# Fitting a helical minibinder to an AraC family regulator

This site on an AraC family transcriptional regulator from unclassified Actinomycetota poses a problem of mixed chemistry. Helices and strands present greasy and aromatic side chains, with acidic residues close by. A binder must cover the nonpolar surface while accommodating the charges. Everything said here about binding comes from computed structures and outcomes, not from measurements.

Target sequence, possibly a single domain: MPEVNPHLEVMPAWVRAGIRVQVPMAELHETFGPIYEKVSNAVTAGGGDIIGPAYACYFGEPTDIIDVEIGFGISAPIVSDELTVTQVPSAEVVVGTHIGPYEQLEDSYEKLVPWMVTNDIDLADHMYELYDTMPGDDPAGPITRLVFPMR

Starting binder, 73 residues in three helices: RKSRRTILLVLFGLALHLFQDMLRDPDYDPDKMEEFEEEMEEMADEDDEDEKAEKYAEVIDDVREYHRRRRRR

The two are predicted to dock like this:
């Protein structure tokens, strides 16, 4: 099994529903749970249906303040006062796959750097972590896709 | 061809998880955390993308050295 297996693919159009926050780096890990719960409740209240992975979408340049949208993929757009609902068009993306504990994600990012340099990759200004499975779902550990839209 | 923005985005992901790993250690050194946060703030204020990438690589190396020293204990 190739580690991370970085490659280009066309990601189909999808709909995401989330809440975008700006939080200090040190508070990030505590931020996820409450927001996923709020998004899940708001999607249900809006008549929506969660069908996609839990995601984090990181925006902008690196800072000590993290600009992130946290949410779920949904089956169709909904109207909500609480959520940012985005119809994401089909796009070419770089994908790397992390199989294992979240504590080891930096190893996967480290492998992506030289691959992107070697392949002259030109990314957009945001990236996703897609949490395809959770701890305990797979004997090898959770599966996380690292998805970088092309510019 | 220059891909500094590409490298910055991937280095951001790397740094993000190195810092989260530091915070998972209940005995982490809060003075070192503050030092790294100040370095990140200085990097964020840098307008030159090449300088920003160099500073980011230095922060990543410093956090890795921190982790190496603590594993030796």
């Amino acid at each position: 099994m190739p580690e991370v297996n970085p490659h280009l693919e066309v990601m189909p159009a999808w709909v995401r529903a989330g809440i975008r926050v700006q939080v200090p780096m040190a508070e990030l890990h505590e931020t996820f749970g409450p927001i996923y719960e709020k998004v899940s409740n708001a999607v249900t209240a809006g008549g929506g249906d969660i069908i996609g992975p839990a995601y984090a979408c990181y925006f902008g340049e690196p800072t000590d303040i993290i600009d992130v949208e946290i949410g779920f993929g949904i089956s169709a757009p909904i109207v909500s006062d609480e959520l940012t609902v985005t119809q994401v068009p089909s796009a070419e993306v770089v994908v790397g796959t992390h199989i294992g504990p979240y504590e080891q994600l930096e190893d996967s990012y480290e492998k992506l750097v030289p691959w992107m340099v070697t392949n002259d990759i030109d990314l957009a200004d945001h990236m996703y972590e897609l949490y395809d499975t959770m701890p305990g779902d797979d004997p090898a550990g959770p599966i996380t896709r690292l998805v970088f839209p092309m510019r | 061809r220059k891909s500094r923005r590409t490298i910055l985005l991937v280095l951001f992901g790397l740094a993000l998880h190195l810092f989260q790993d530091m915070l998972r250690d209940p005995d982490y050194d809060p003075d070192k955390m503050e030092e790294f946060e100040e370095e990140m703030e200085e990097m964020a204020d840098e307008d030159d993308e090449d300088e920003k990438a160099e500073k980011y690589a230095e922060v990543i190396d410093d956090v890795r050295e921190y982790h190496r020293r603590r594993r030796r204990r």

Each step makes replacements in the incumbent, the best design so far, and is compared with it. Replaced residues always belong to the binder, and target residues are marked as such.

## The middle of the first helix

Q: What do L11->F, G13->Q and L14->F do in step 1?

A: They are expected to hurt, so the starting design stays. Originally L11 grazes target V113, G13 grazes target Y109, and L14 rests on target E106 and Y109. The variant has no reliable placement. Three larger side chains may crowd this face.

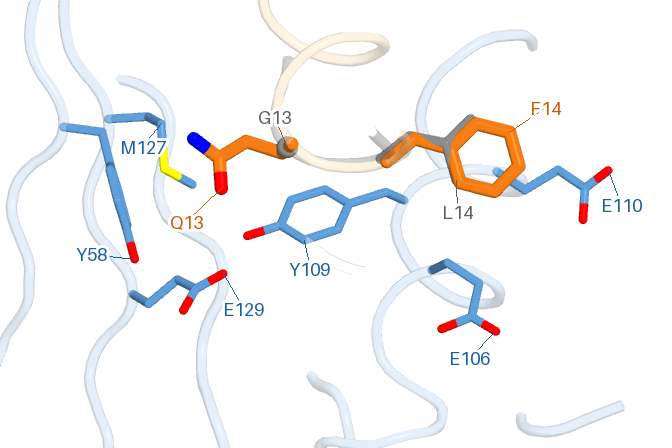
L14->F and G13->Q near target E106, Y109 and M127, with old side chains gray, new ones orange and target residues blue. Each close-up shows one of several predicted models, with close polar atoms joined by dashes; the text follows the consensus of the predictions, so the two can differ.

Q: How does step 2 fare with G13->M, H17->R and E41->V?

A: It is superior by the score and becomes the incumbent. M13 reaches target Y58, Y109, M127 and F148, filling space that glycine leaves open. R17 keeps the histidine's packing and turns its hydrogen bond to target E129 into a salt bridge. On the second helix, V41 removes a negative charge beside target D64. All three make chemical sense, but their shares cannot be separated.

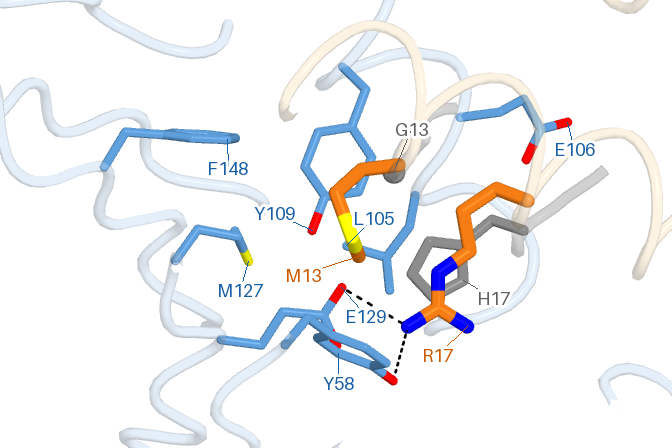
H17->R and G13->M among target Y58, Y109, M127, E129 and F148.

Q: Step 3 tries M13->L, F19->D and R24->K. What follows?

A: The variant is far inferior by the score, and its position is uncertain. Branched leucine may fit the aromatic pocket of M13 poorly, while aspartate puts charge where F19 covers target M25. Lysine keeps the charge that R24 offers target E103.

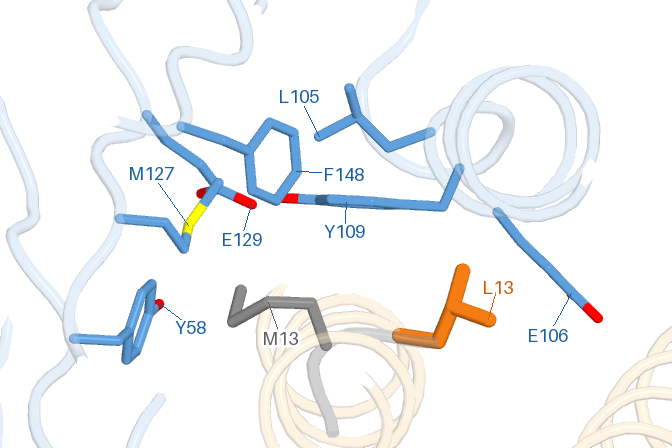
M13->L beside target Y58, Y109, M127 and F148.

## Around target M25 and the neighbouring helix face

Q: What comes of F19->M alone in step 4?

A: It is expected to help greatly and is carried forward. Both side chains lie against target M25. Elsewhere, binder I7 gains target I121 and binder Q20 packs on target L28, while binder M40 loses target M25. Flexible methionine may let the helix settle better, though the contacts hardly explain so large a gain.

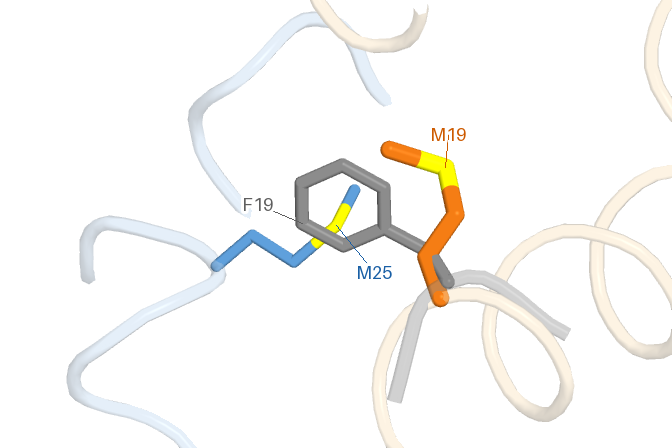
F19->M next to target M25.

Q: What about L14->M, Q20->M and E37->L in step 5?

A: The set is inferior by the score. M14 keeps target Y109 and E110 but loses E106. M20 still touches target L28 but lacks glutamine's hydrogen bond to the target M25 backbone. L37, on the second helix, adds target M25 to its contact with D64. Binder T6 also loses its backbone bond to target L123, so lost hydrogen bonds may outweigh the added grease.

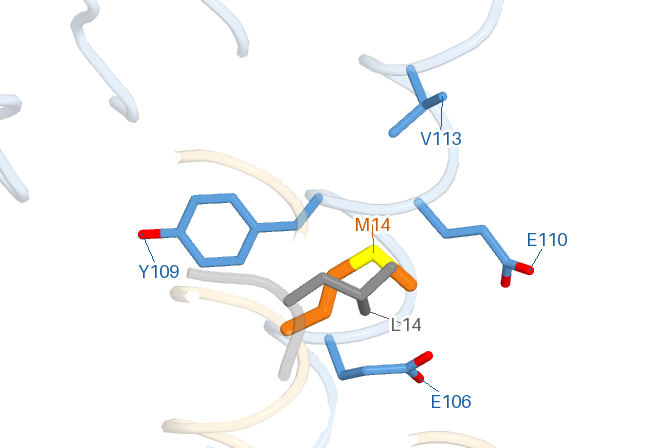
L14->M near target E106, Y109, E110 and V113.

## Along the groove

Q: Where do L9->I, M13->I and E37->A lead in step 6?

A: They are expected to hurt badly, and no dependable complex emerges. In the incumbent, L9 and M13 share target M127 and F148, and E37 touches target D64. Isoleucine branches close to the backbone, which may limit its reach and unsettle the helix.

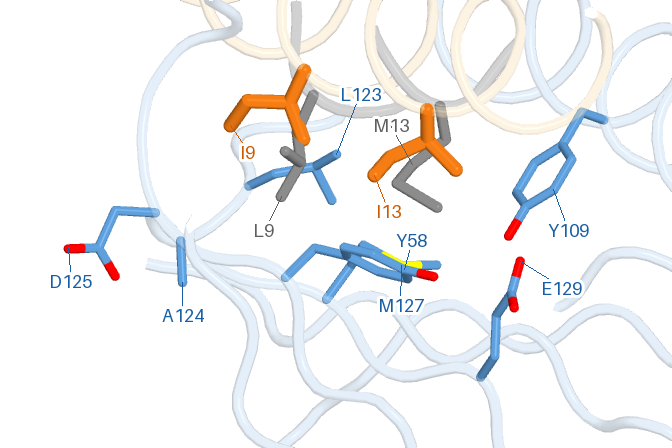
M13->I and L9->I near target Y58, Y109, L123 and M127.

Q: Step 7 brings L9->A, M13->V and R17->T. What is the result?

A: By the score it is far inferior, with no trustworthy pose. All three side chains shrink. That probably leaves gaps over target M127 and F148, and threonine cannot form the salt bridge to target E129.

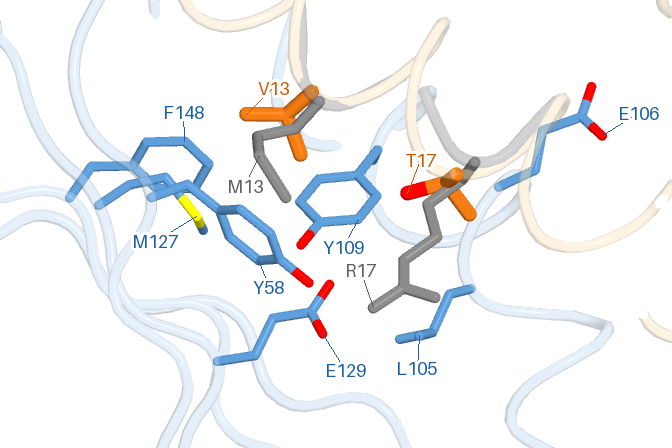
R17->T and M13->V near target Y58, Y109, E129 and F148.

Q: How do L11->V, L16->W and L18->N compare in step 8?

A: Together they are expected to hurt severely, leaving the binding mode unresolved. L16 sits among target M25, L28, Y58 and I66, where tryptophan may be too bulky. L11 and L18 touch target V113 and E106 respectively, and both of their replacements favor helices less than leucine does.

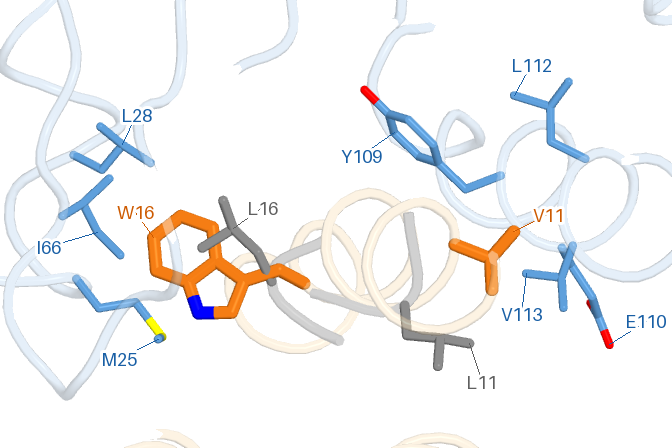
L16->W and L11->V, laid onto the earlier design's pose, near target M25, L28, I66 and V113.

Q: What happens with R17->T, Q20->V and L23->K in step 9?

A: The design is far inferior by the score and cannot be placed with confidence. The new side chains can supply neither the salt bridge to target E129 nor the hydrogen bond to the target M25 backbone. Lysine also brings charge to the contact of L23 with target A26.

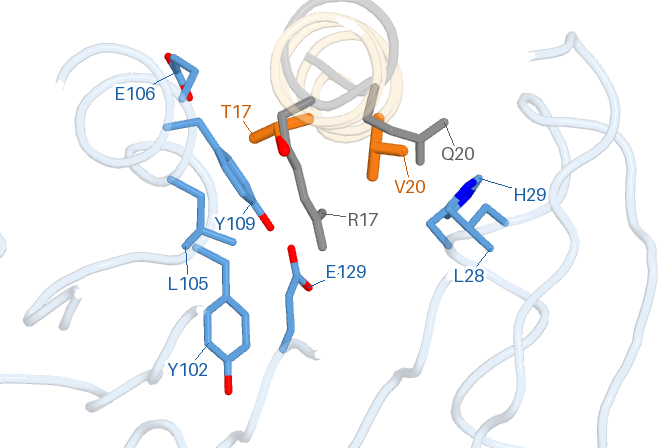
R17->T and Q20->V near target L28, H29, Y109 and E129.

## The first turns of the helix and their neighbours

Q: What does T6->N do by itself in step 10?

A: It is about level by the score, and the incumbent stays. N6 loses threonine's hydrogen bond to the target I121 backbone, but still touches target D122 and bonds backbone to backbone with target L123. The lost bond appears dispensable.

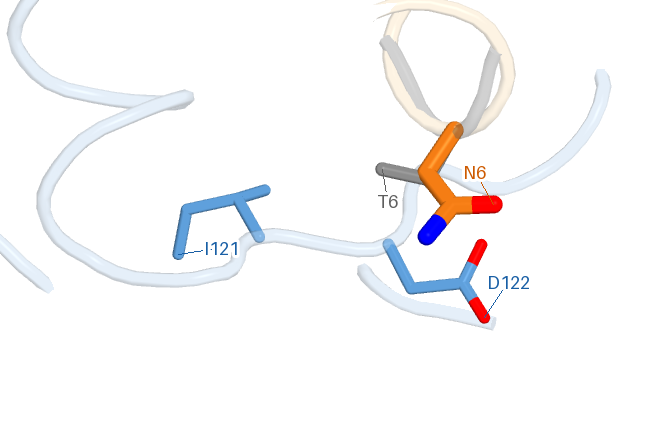
T6->N beside target I121 and D122.

Q: And L8->M, V10->T and F12->L in step 11?

A: These are expected to hurt a great deal. L8 only brushes target E61, and M8 has no lasting contact. T10 loses target L123 and brings a hydroxyl among target V113, M116 and F148, probably a costly place for it. L12 keeps target P62 but trades I66 for E61.

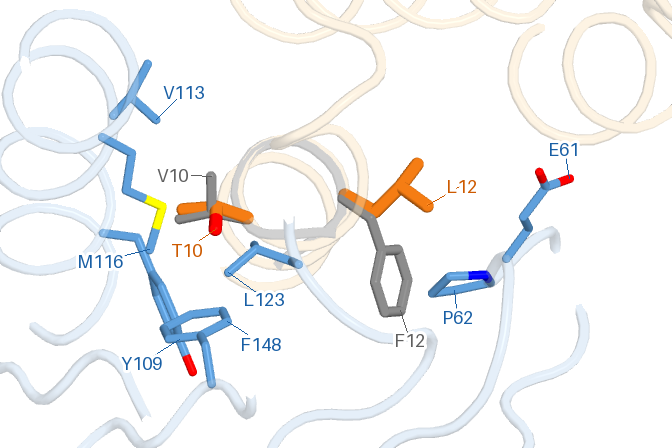
V10->T and F12->L near target E61, P62, V113, M116 and F148.

Q: Step 12 combines F12->I, M13->F and L14->H. How does it fare?

A: It is far inferior by the score, with no settled pose. Isoleucine offers less surface than F12 does to target P62 and I66. A rigid ring may not fit the pocket of M13, and histidine makes the contact with target Y109 more polar.

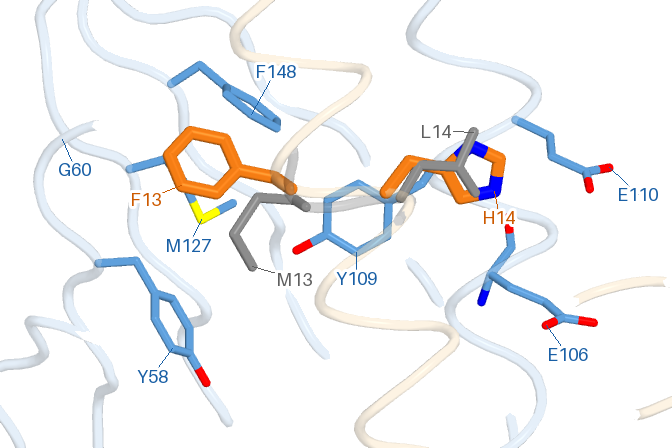
M13->F and L14->H near target Y58, E106, Y109 and F148.

## The rim

Q: What is the effect of L23->A in step 13?

A: This single replacement is expected to hurt. Leucine packs against target A26, whereas alanine only skims target A26 and H29. Even at the edge, nonpolar coverage seems to count.

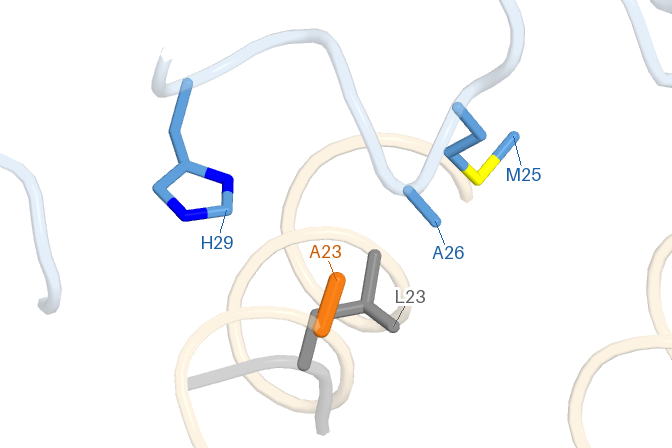
L23->A beside target M25, A26 and H29.

Q: What do R24->L, K52->H and R64->F yield in step 14?

A: The variant is far inferior by the score, and its docking is unreliable. R24 lies against target E103, while K52 and R64 on the third helix form salt bridges with target E61 and E110. Losing three positive charges probably weakens attraction to this acidic rim.

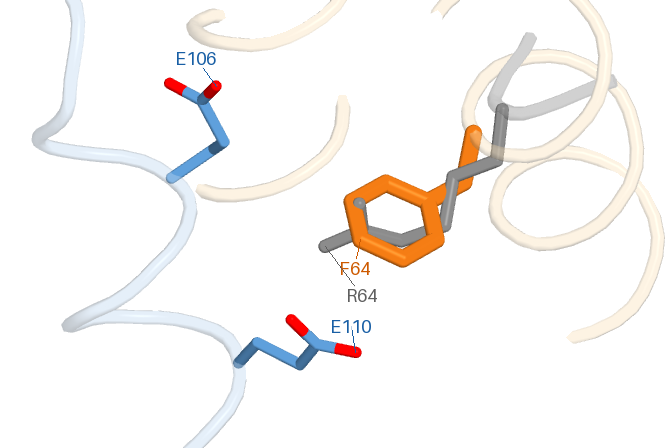
R64->F near target E106 and E110.

## The pockets around target F148

Q: How does step 15 turn out with V10->I, R24->K and H67->L?

A: It is inferior by the score. I10 gains target Y109 and L112 but loses L123, and K24 forms a salt bridge with target E103. Position 67, on the third helix, makes no lasting contact either way. Binder T6 loses its backbone bond to target L123, so the larger I10 may shift the helix end.

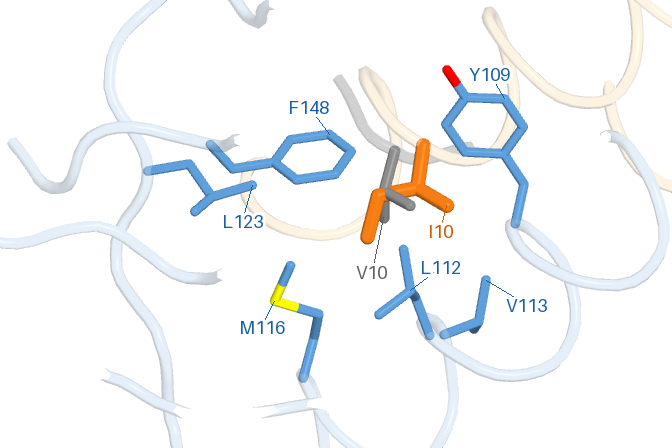
V10->I among target Y109, L112, V113, M116, L123 and F148.

Q: What follows from L9->F, V10->L and R64->K in step 16?

A: The combination is expected to hurt. F9 keeps target H126 and M127 but exchanges F148 for D125, and L10 exchanges target L123 for L112. K64 retains the salt bridge to target E110 without arginine's packing. The backbone bond of binder T6 goes again, perhaps displaced by the added bulk.

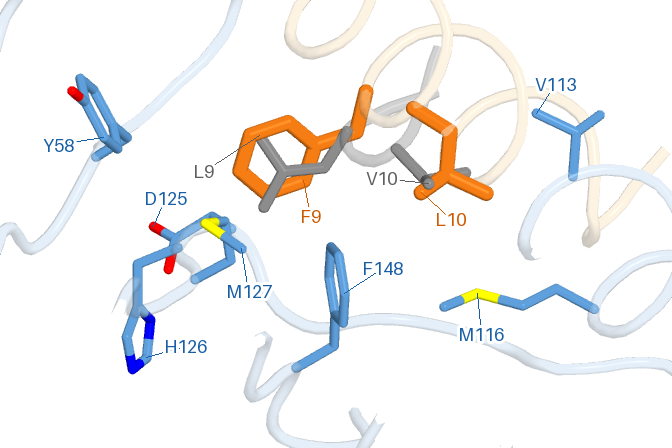
L9->F and V10->L near target V113, M116, H126, M127 and F148.

Q: Step 17 applies T6->N, L9->Q and L14->M. What is the outcome?

A: It is superior by the score, and all three are kept. Q9 preserves leucine's contacts, adds target L123 and D125, and hydrogen bonds to the target G60 backbone. N6 keeps the backbone bond to target L123, and M14 touches target E106, Y109 and E110 as leucine does. Since T6->N alone is neutral, Q9 is a plausible source of the gain, though no variant isolates it.

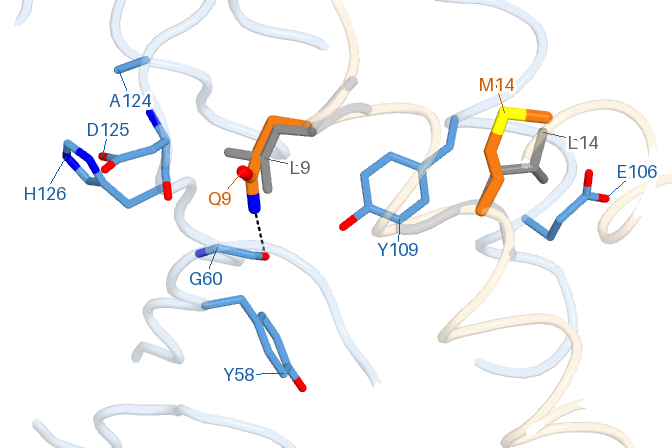
L9->Q and L14->M near target G60, E106, Y109, D125 and H126.

## What this target wants

The best design comes from step 17 and is far superior to the start by the score, with a confidently predicted interface. It carries T6->N, L9->Q, G13->M, L14->M, H17->R, F19->M and E41->V.

Its sequence: RKSRRNILQVLFMMALRLMQDMLRDPDYDPDKMEEFEEEMVEMADEDDEDEKAEKYAEVIDDVREYHRRRRRR

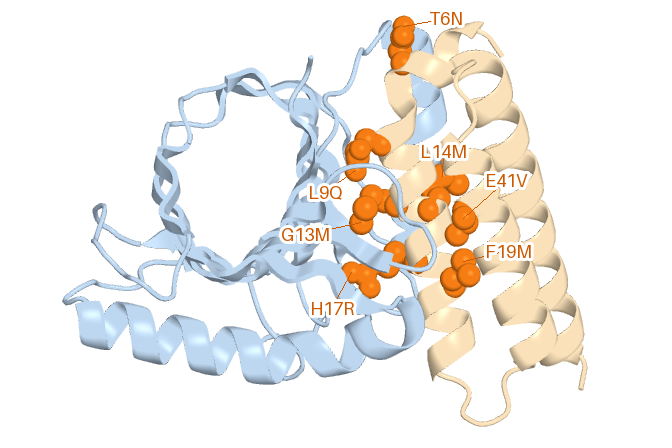
The whole final complex, with the target pale blue, the binder pale orange and side chains that differ from the start as orange spheres.

The predictions favor a first helix that carries most of the interface. Its nonpolar core is valine at 10 against target V113, M116 and F148, phenylalanine at 12 on target P62, methionine at 13 between target Y58 and Y109, leucine or methionine at 14, and leucine at 16. Single replacements give the clearest support to methionine over phenylalanine at 19 and leucine over alanine at 23.

They also favor polar groups with definite partners: glutamines at 9 and 20 for the target backbone, arginine at 17 for target E129, and positive charges at 24, 52 and 64 along the acidic rim. Position 6 accepts threonine or asparagine, with its backbone bonded to target L123.

The predictions disfavor branched or aromatic residues at 13, polar or larger residues at 10, threonine at 17, and stripping the rim of positive charge. These warnings come from combined replacements, so each is an inference.